# Variants of a minibinder against a BrnT family toxin

The target is a bacterial BrnT family toxin.

Target sequence: MKFEYDPDKSAANREKHGIDFDEAQALWDDPYLIEALANVTDEPRFLAVGMIGARHWTAVYTYRSDRVRIISVRRARKQEIDHYEGD

Starting binder sequence: QFGPRYRLYLEKKDGVLKVIKKDENGKIIGEYEYDENTKDESSEFKDPVEFAEYVLSELEKLQ

In silico complex, binder last:
């Protein structure tokens, strides 16, 4: 899987949320990752909830060609964690 | 090779939210529909529709 991102946004994300977009790439190694795709515009957006180590994260991204373009990453919220953990 | 455990496909048109759930192989394992004009509350719609609307709201905040 190939990634791209704006380096300034990655640095700002680390300052705000405690993770940059290089570290965030590990989220896609989670075999229990859940993903939602909203196809309501010409550019679909994705929201994924998963784990890196012992922590849950939520990423927002899109696809550009065969690359994942990371838009934002933050600690997952309770509702997202509950959905990830529960059935 | 890792894909997501499952993927939700969300489409909203004319007050109708449609949610399709697919497994890691792309097989449809759930289809849900909620018409907010009728506001039907069936156990079949409740949990996946609530999460789908939450996701749409979160993605709108990034516009």
């Amino acid at each position: 899987m190939k990634f791209e991102y704006d380096p300034d946004k990655s640095a700002a994300n680390r300052e705000k949320h405690g993770i940059d977009f290089d570290e965030a790439q590990a989220l896609w190694d989670d075999p229990y990752l859940i993903e939602a795709l909203a196809n309501v515009t010409d550019e679909p957006r994705f929201l994924a909830v998963g784990m890196i180590g012992a922590r849950h994260w939520t990423a927002v991204y899109t696809y550009r060609s065969d690359r994942v373009r990371i838009i934002s990453v933050r600690r997952a919220r309770k509702q997202e964690i509950d959905h990830y953990e529960g059935d | 090779q890792f894909g997501p455990r499952y993927r939700l496909y969300l489409e909203k048109k004319d007050g109708v939210l449609k949610v399709i759930k697919k497994d890691e192989n792309g097989k449809i394992i759930g289809e849900y529909e909620y018409d907010e004009n009728t506001k039907d509350e069936s156990s079949e719609f409740k949990d996946p529709v609530e999460f789908a609307e939450y996701v749409l709201s979160e993605l709108e905040k990034l516009q």

All structures and binding effects described here are computed predictions, and none has been measured.

## D47→S

Mutation: D47→S | predicted binding: unchanged relative to the incumbent, here the starting design.

D47, in the binder's helix, has no stable contact with the target. The smaller, uncharged serine just grazes target H83, while binder Y6 loses its hydrogen bond to that histidine. Neither shift seems to matter much, and the starting design stays.

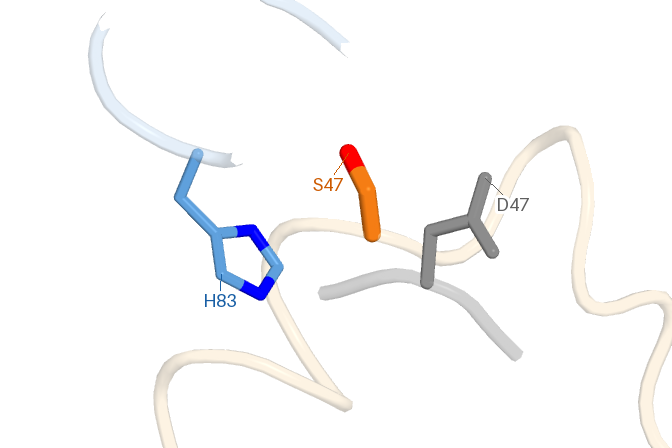
D47→S near target H83, with the old side chain in gray, the new one in orange and the target in blue. In every panel, a dashed line is a polar contact in that particular model; the text goes by what most predictions agree on, which may be fewer bonds.

## L8→Y

Relative to the incumbent, L8→Y does not alter the predicted association with the target.

L8, in the binder's first strand, makes backbone hydrogen bonds with target E35 and L37 and rests against target A36. Tyrosine keeps all of this and hydrogen-bonds to target H83, while binder Y6 gives up its own bond to H83. The exchange may simply cancel out. L8 is retained.

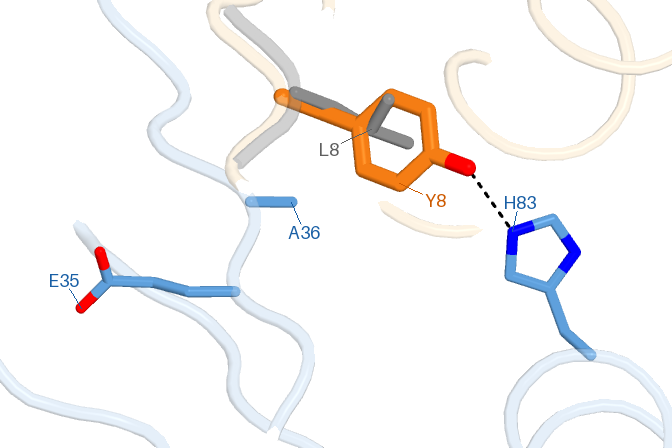
L8→Y with target E35, A36 and H83.

## P4→I and F51→R

In the predictions, P4→I with F51→R appears to compromise binding severely.

In the incumbent, loop residue P4 lies against target E35, and helix residue F51 against target E80 and H83. The variant cannot be placed reliably on the target, so its contacts are unknown. Losing proline may loosen the loop, and a flexible, charged arginine may be a poor substitute for a nonpolar ring, but the effects cannot be separated. Both mutations are dropped.

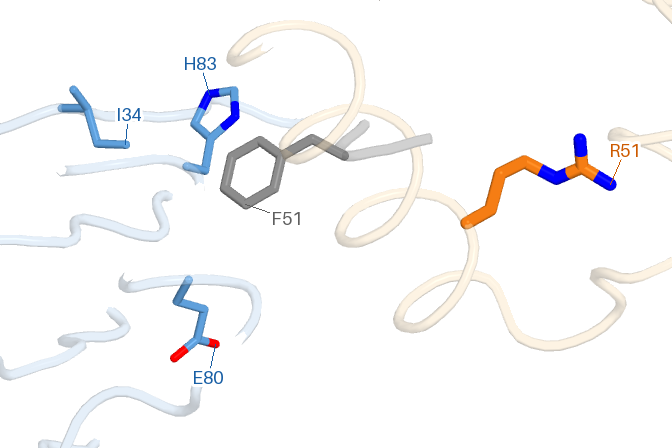
F51→R laid onto the earlier design's pose, with target I34, E80 and H83.

## Y9→L

Y9→L is expected to leave binding as is.

Tyrosine and leucine both lean on target L37 from this position in the binder's strand, which suggests that nonpolar bulk is enough and that the ring and hydroxyl are dispensable. The bond from binder Y6 to target H83 again disappears at no evident cost. Y9 stays.

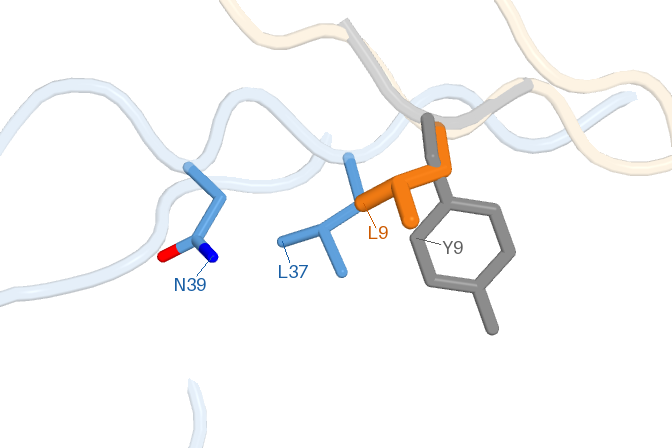
Y9→L with target L37 and N39.

## F51→H

Swap in F51→H and the design ends up a weaker binder in the model.

The binder's phenylalanine sits against E80 and H83 of the target helix, whereas the histidine variant has no dependable binding geometry. Histidine is still a flat ring, but smaller and more polar, so the site probably needs hydrophobic surface as well as shape. F51 is kept.

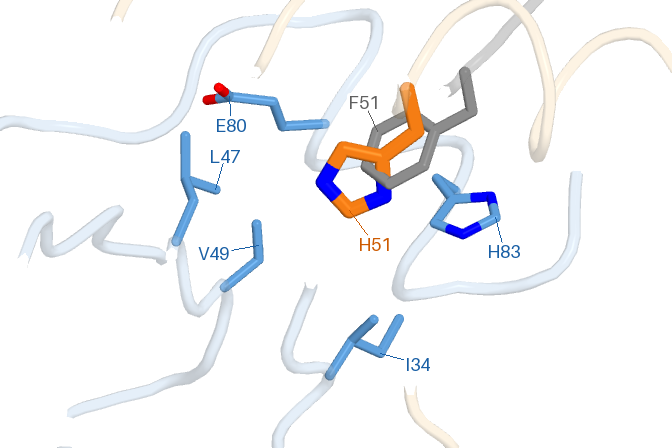
F51→H with target I34, L47, V49, E80 and H83.

## L10→V

Mutation: L10→V | predicted binding: unchanged relative to the incumbent.

Binder strand residue L10 pairs through its backbone with target L37 and N39 and contacts target L37 and A38. The shorter valine retains only the backbone bond to L37, while binder E60 comes to rest on target V40. That contact, or valine's preference for strands, may offset the losses. The incumbent stands.

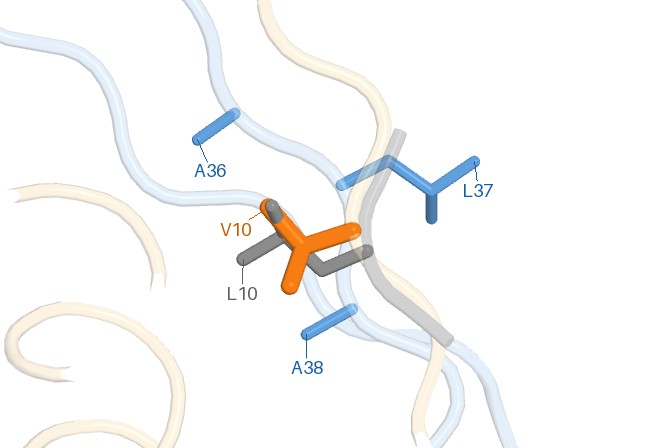
L10→V with target A36, L37 and A38.

## R7→D and L62→W

Relative to the incumbent, R7→D with L62→W greatly weakens the predicted association.

R7, in the binder's strand, lies along target E35 and forms a salt bridge with it. L62, near the end of the binder's helix, touches target V60 and hydrogen-bonds through its backbone to target R45. The variant yields no trustworthy complex. Aspartate would face E35 with a like charge, and tryptophan may be too bulky beside V60; either or both could be responsible. Neither is carried forward.

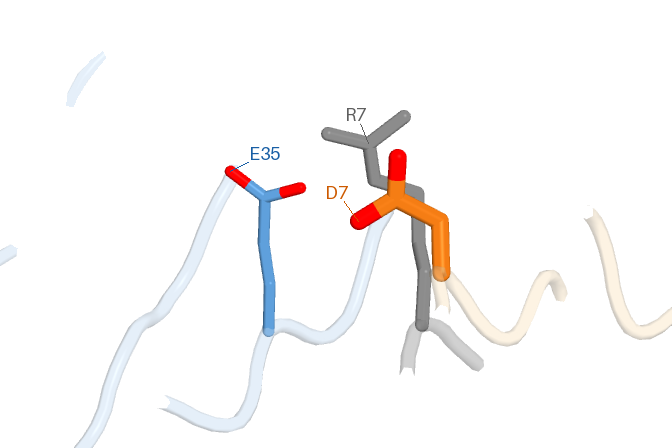
R7→D laid onto the earlier design's pose, with target E35.

## E58→L

As modelled, E58→L appears to be neutral.

E58, in the binder's helix, forms salt bridges with target R74 and R77 but also sits near the negative charge of target E80. Leucine only brushes those residues and target L47, and binder K61 is no longer close to the like-charged target R77. Relief from repulsion plausibly balances the lost salt bridges. E58 remains.

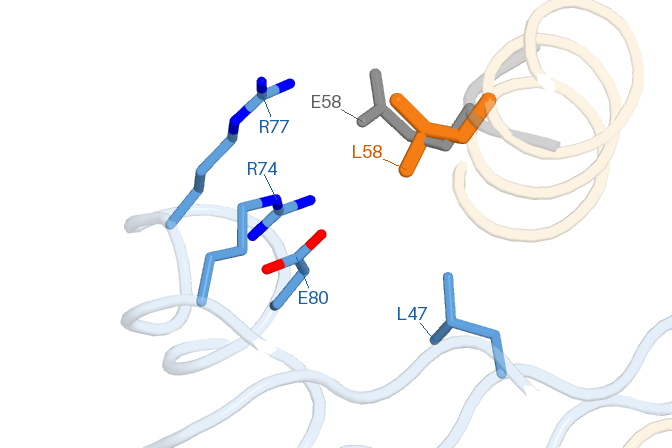
E58→L with target L47, R74, R77 and E80.

## K61→R

K61→R is expected to make no real difference to binding.

The lysine in the binder's helix places a positive charge near target R77. Arginine keeps that charge and approaches target R74 too, while binder E58 is no longer close to target E80. One unfavorable pairing seems to replace another, and K61 stays.

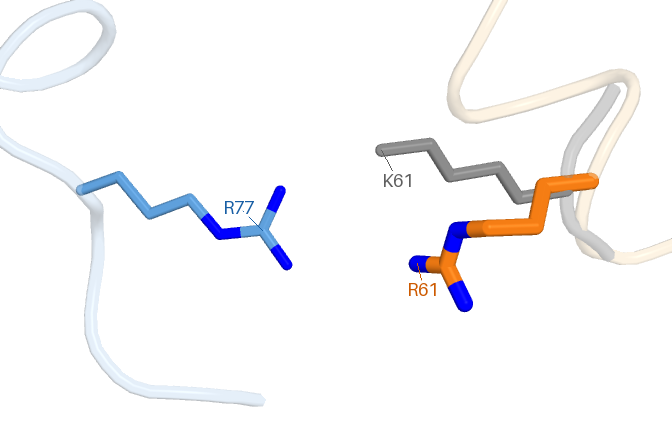
K61→R with target R77.

## F51→Q

Swap in F51→Q and the result is a weaker predicted binder.

Glutamine removes the ring that the binder lays against target E80 and H83, and the variant's placement becomes uncertain. As with histidine, the likely problem is a polar side chain in a position suited to a broad nonpolar one. F51 is again retained.

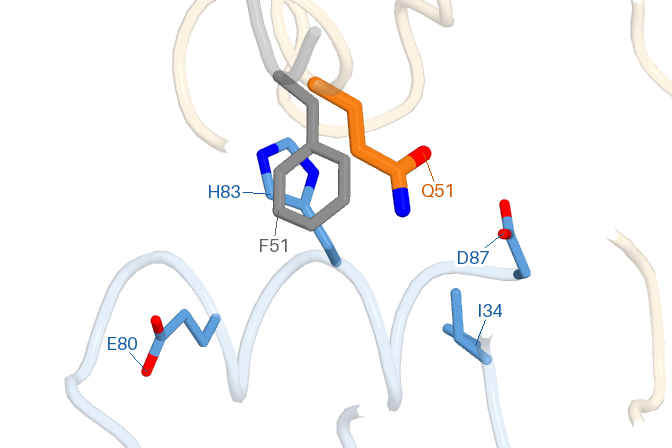
F51→Q with target I34, E80, H83 and D87.

## L10→I

Mutation: L10→I | predicted binding: improved relative to the incumbent.

Like valine, isoleucine keeps the backbone bond to target L37 but loses the bond to target N39 and leucine's packing against target L37 and A38. Elsewhere, binder R5 gains contact with target I34 and binder L59 with target V40, while binder V55 leaves target L47.

Branching at the β-carbon suits a strand, but cannot be the whole explanation, because valine shares it and gives no gain. Branching combined with leucine's size may seat the binder better. This variant becomes the incumbent.

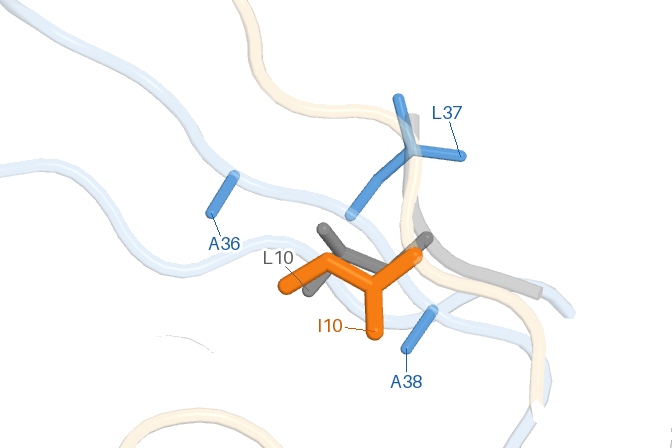
L10→I with target A36, L37 and A38.

## Q1→W and E58→W

Relative to the incumbent, Q1→W with E58→W weakens the computed association.

Q1, at the binder's N-terminus, has no lasting target contact. Tryptophan there reaches target M1, W28 and L33 and hydrogen-bonds to the W28 backbone. At binder position 58, tryptophan trades the salt bridges with target R74 and R77 for packing against target L47, T58, V60 and R74.

Binder P4 also gains contact with target L33 and I34, and binder I10 pairs with target N39, but binder L62 loses its bond to target R45. The added contacts do not explain the decline. Lost salt bridges alone seem insufficient, given the neutral E58→L, so accommodating either large ring may carry a cost. Both mutations are dropped.

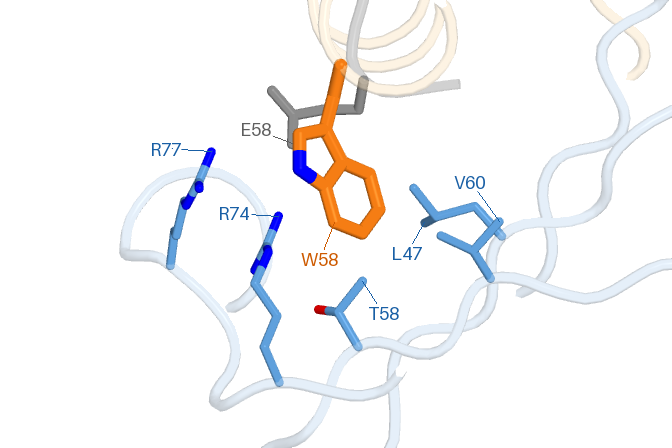
E58→W with target L47, T58, V60, R74 and R77.

## P48→V

In the predictions, P48→V appears to boost binding.

Neither residue makes a persistent target contact from this position in the binder's helix, so contacts do not account for the gain. Proline restricts the backbone and lacks an amide hydrogen, and replacing it may let the helix carrying F51 and Y54 settle more favorably. V48 joins I10 in the incumbent.

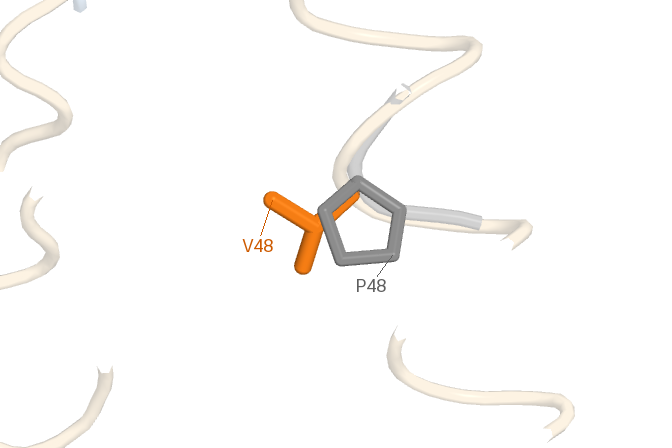
P48→V, with no target residue close enough to be drawn.

## D47→S and E50→H

D47→S with E50→H is expected to improve binding.

Both binder helix positions lie at the rim of the interface. Before and after mutation, residue 47 skims target H83 and residue 50 skims target Q79, so the contacts offer no explanation. Removing two negative charges may ease the approach to the target helix, which carries the acidic E80. D47→S alone is neutral in the starting design, but the background now differs and E50→H is not tested alone, so the gain belongs to the pair. Both are carried forward.

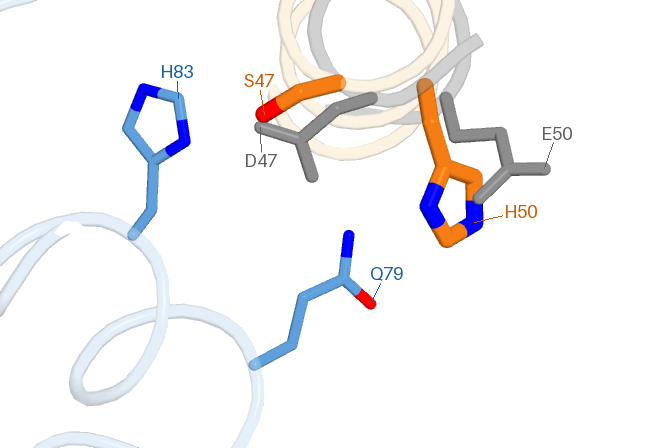
D47→S and E50→H with target Q79 and H83.

## R5→M and F51→L

Swap in R5→M and F51→L, and the design ends up a far weaker binder in the model.

Binder loop residue R5 hydrogen-bonds to the backbones of target Y32 and Y84, lies against target Y32 and I34, and pairs its own backbone with target L33. Methionine makes none of these hydrogen bonds and only rests on Y32 and L33.

Binder F51 spans target I34, E80 and H83, whereas leucine reaches only H83. Binder R7 also loses contact with target L37. Each mutation thus removes a link between separate segments of the target, which may explain the size of the loss. Neither is kept.

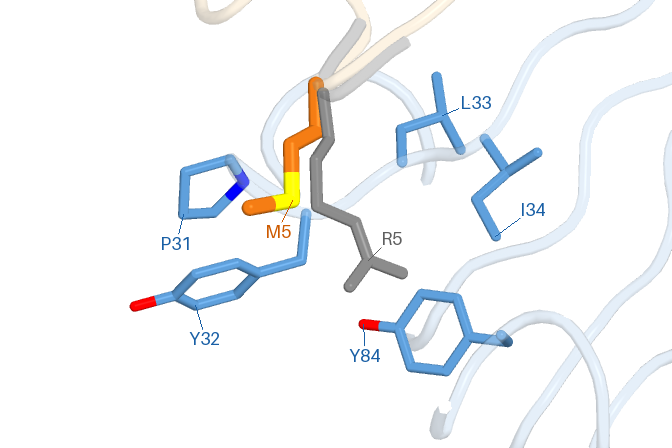
R5→M with target P31, Y32, L33, I34 and Y84.

## L8→I and H50→D

Mutations: L8→I and H50→D | predicted binding: weakened relative to the incumbent.

In the binder's strand, isoleucine preserves the backbone bonds to target E35 and L37 and the contact with target A36. In its helix, aspartate grazes target Q79 just as histidine does. Binder Y6 even gains a hydrogen bond to the target H83 backbone, and binder Y54 one to target R74.

These contacts leave the decline unexplained. Restoring a negative charge at position 50 could undo the earlier gain, but isoleucine's different shape may also contribute. L8 and H50 stay.

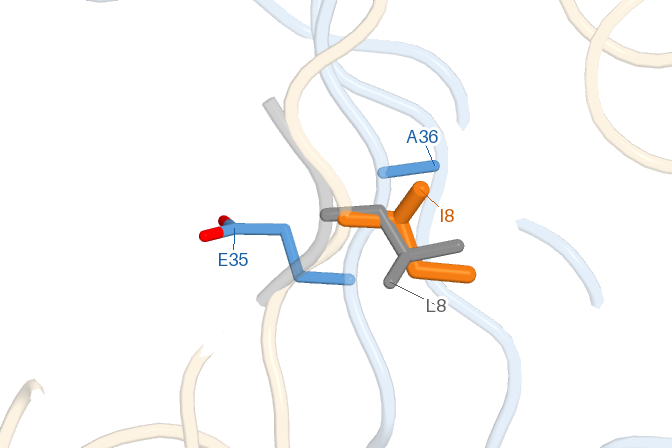
L8→I with target E35 and A36.

## R5→M

Relative to the incumbent, R5→M alone weakens the predicted association.

Methionine in the binder's loop retains only the packing against target Y32. The hydrogen bonds to target Y32, L33 and Y84 are gone, as is the contact with target I34. Methionine resembles arginine's long stem but has no side-chain hydrogen-bond donors, which probably explains the loss. The drop is smaller than with F51→L included, implying that leucine adds a penalty in that pair. R5 is retained.

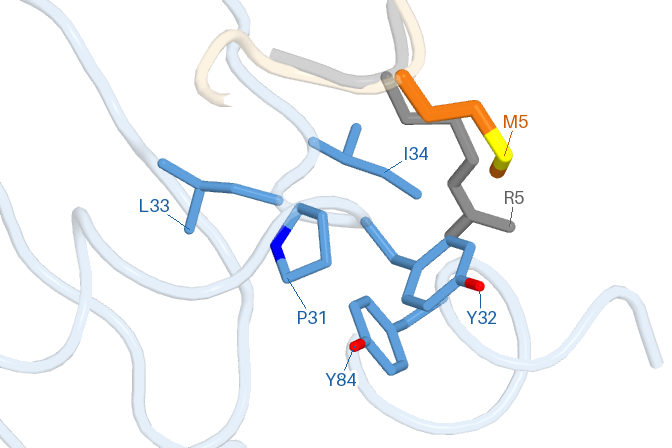
R5→M with target P31, Y32, L33, I34 and Y84.

## The final design and what the target favors

The best design carries L10→I, D47→S, P48→V and E50→H, and is predicted to bind far better than the start.

Final binder sequence: QFGPRYRLYIEKKDGVLKVIKKDENGKIIGEYEYDENTKDESSEFKSVVHFAEYVLSELEKLQ

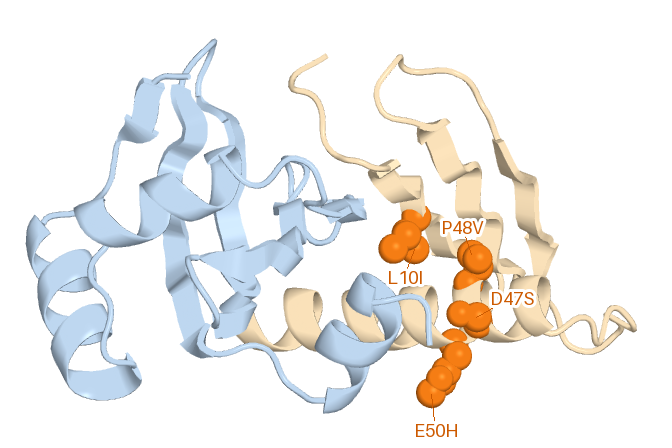
The final complex, with the target in pale blue, the binder in pale orange and the side chains that differ from the start as orange spheres.

The predictions favor a binder strand, Y6 through I10, that pairs with the target backbone at E35 and L37. Isoleucine is the best residue tried at position 10, while positions 8 and 9 accept either leucine or tyrosine. Just before the strand, position 5 favors arginine, whose hydrogen bonds reach the backbones of target Y32 and Y84. Binder R7 complements target E35, though its contribution is not isolated.

On the binder's helix, the predictions favor phenylalanine at position 51, spanning target I34, E80 and H83. Binder Y54, V55, L59 and L62 extend the packed surface. Valine is preferred to proline at position 48, and serine with histidine to the acidic pair at 47 and 50. The salt bridges of binder E58 appear replaceable.

The changes to avoid are polar or smaller residues at binder position 51 and the loss of arginine's donors at position 5. Aspartate at 7 or 50 and tryptophan at 1, 58 or 62 also warrant caution, although each is predicted to weaken binding only as part of a pair.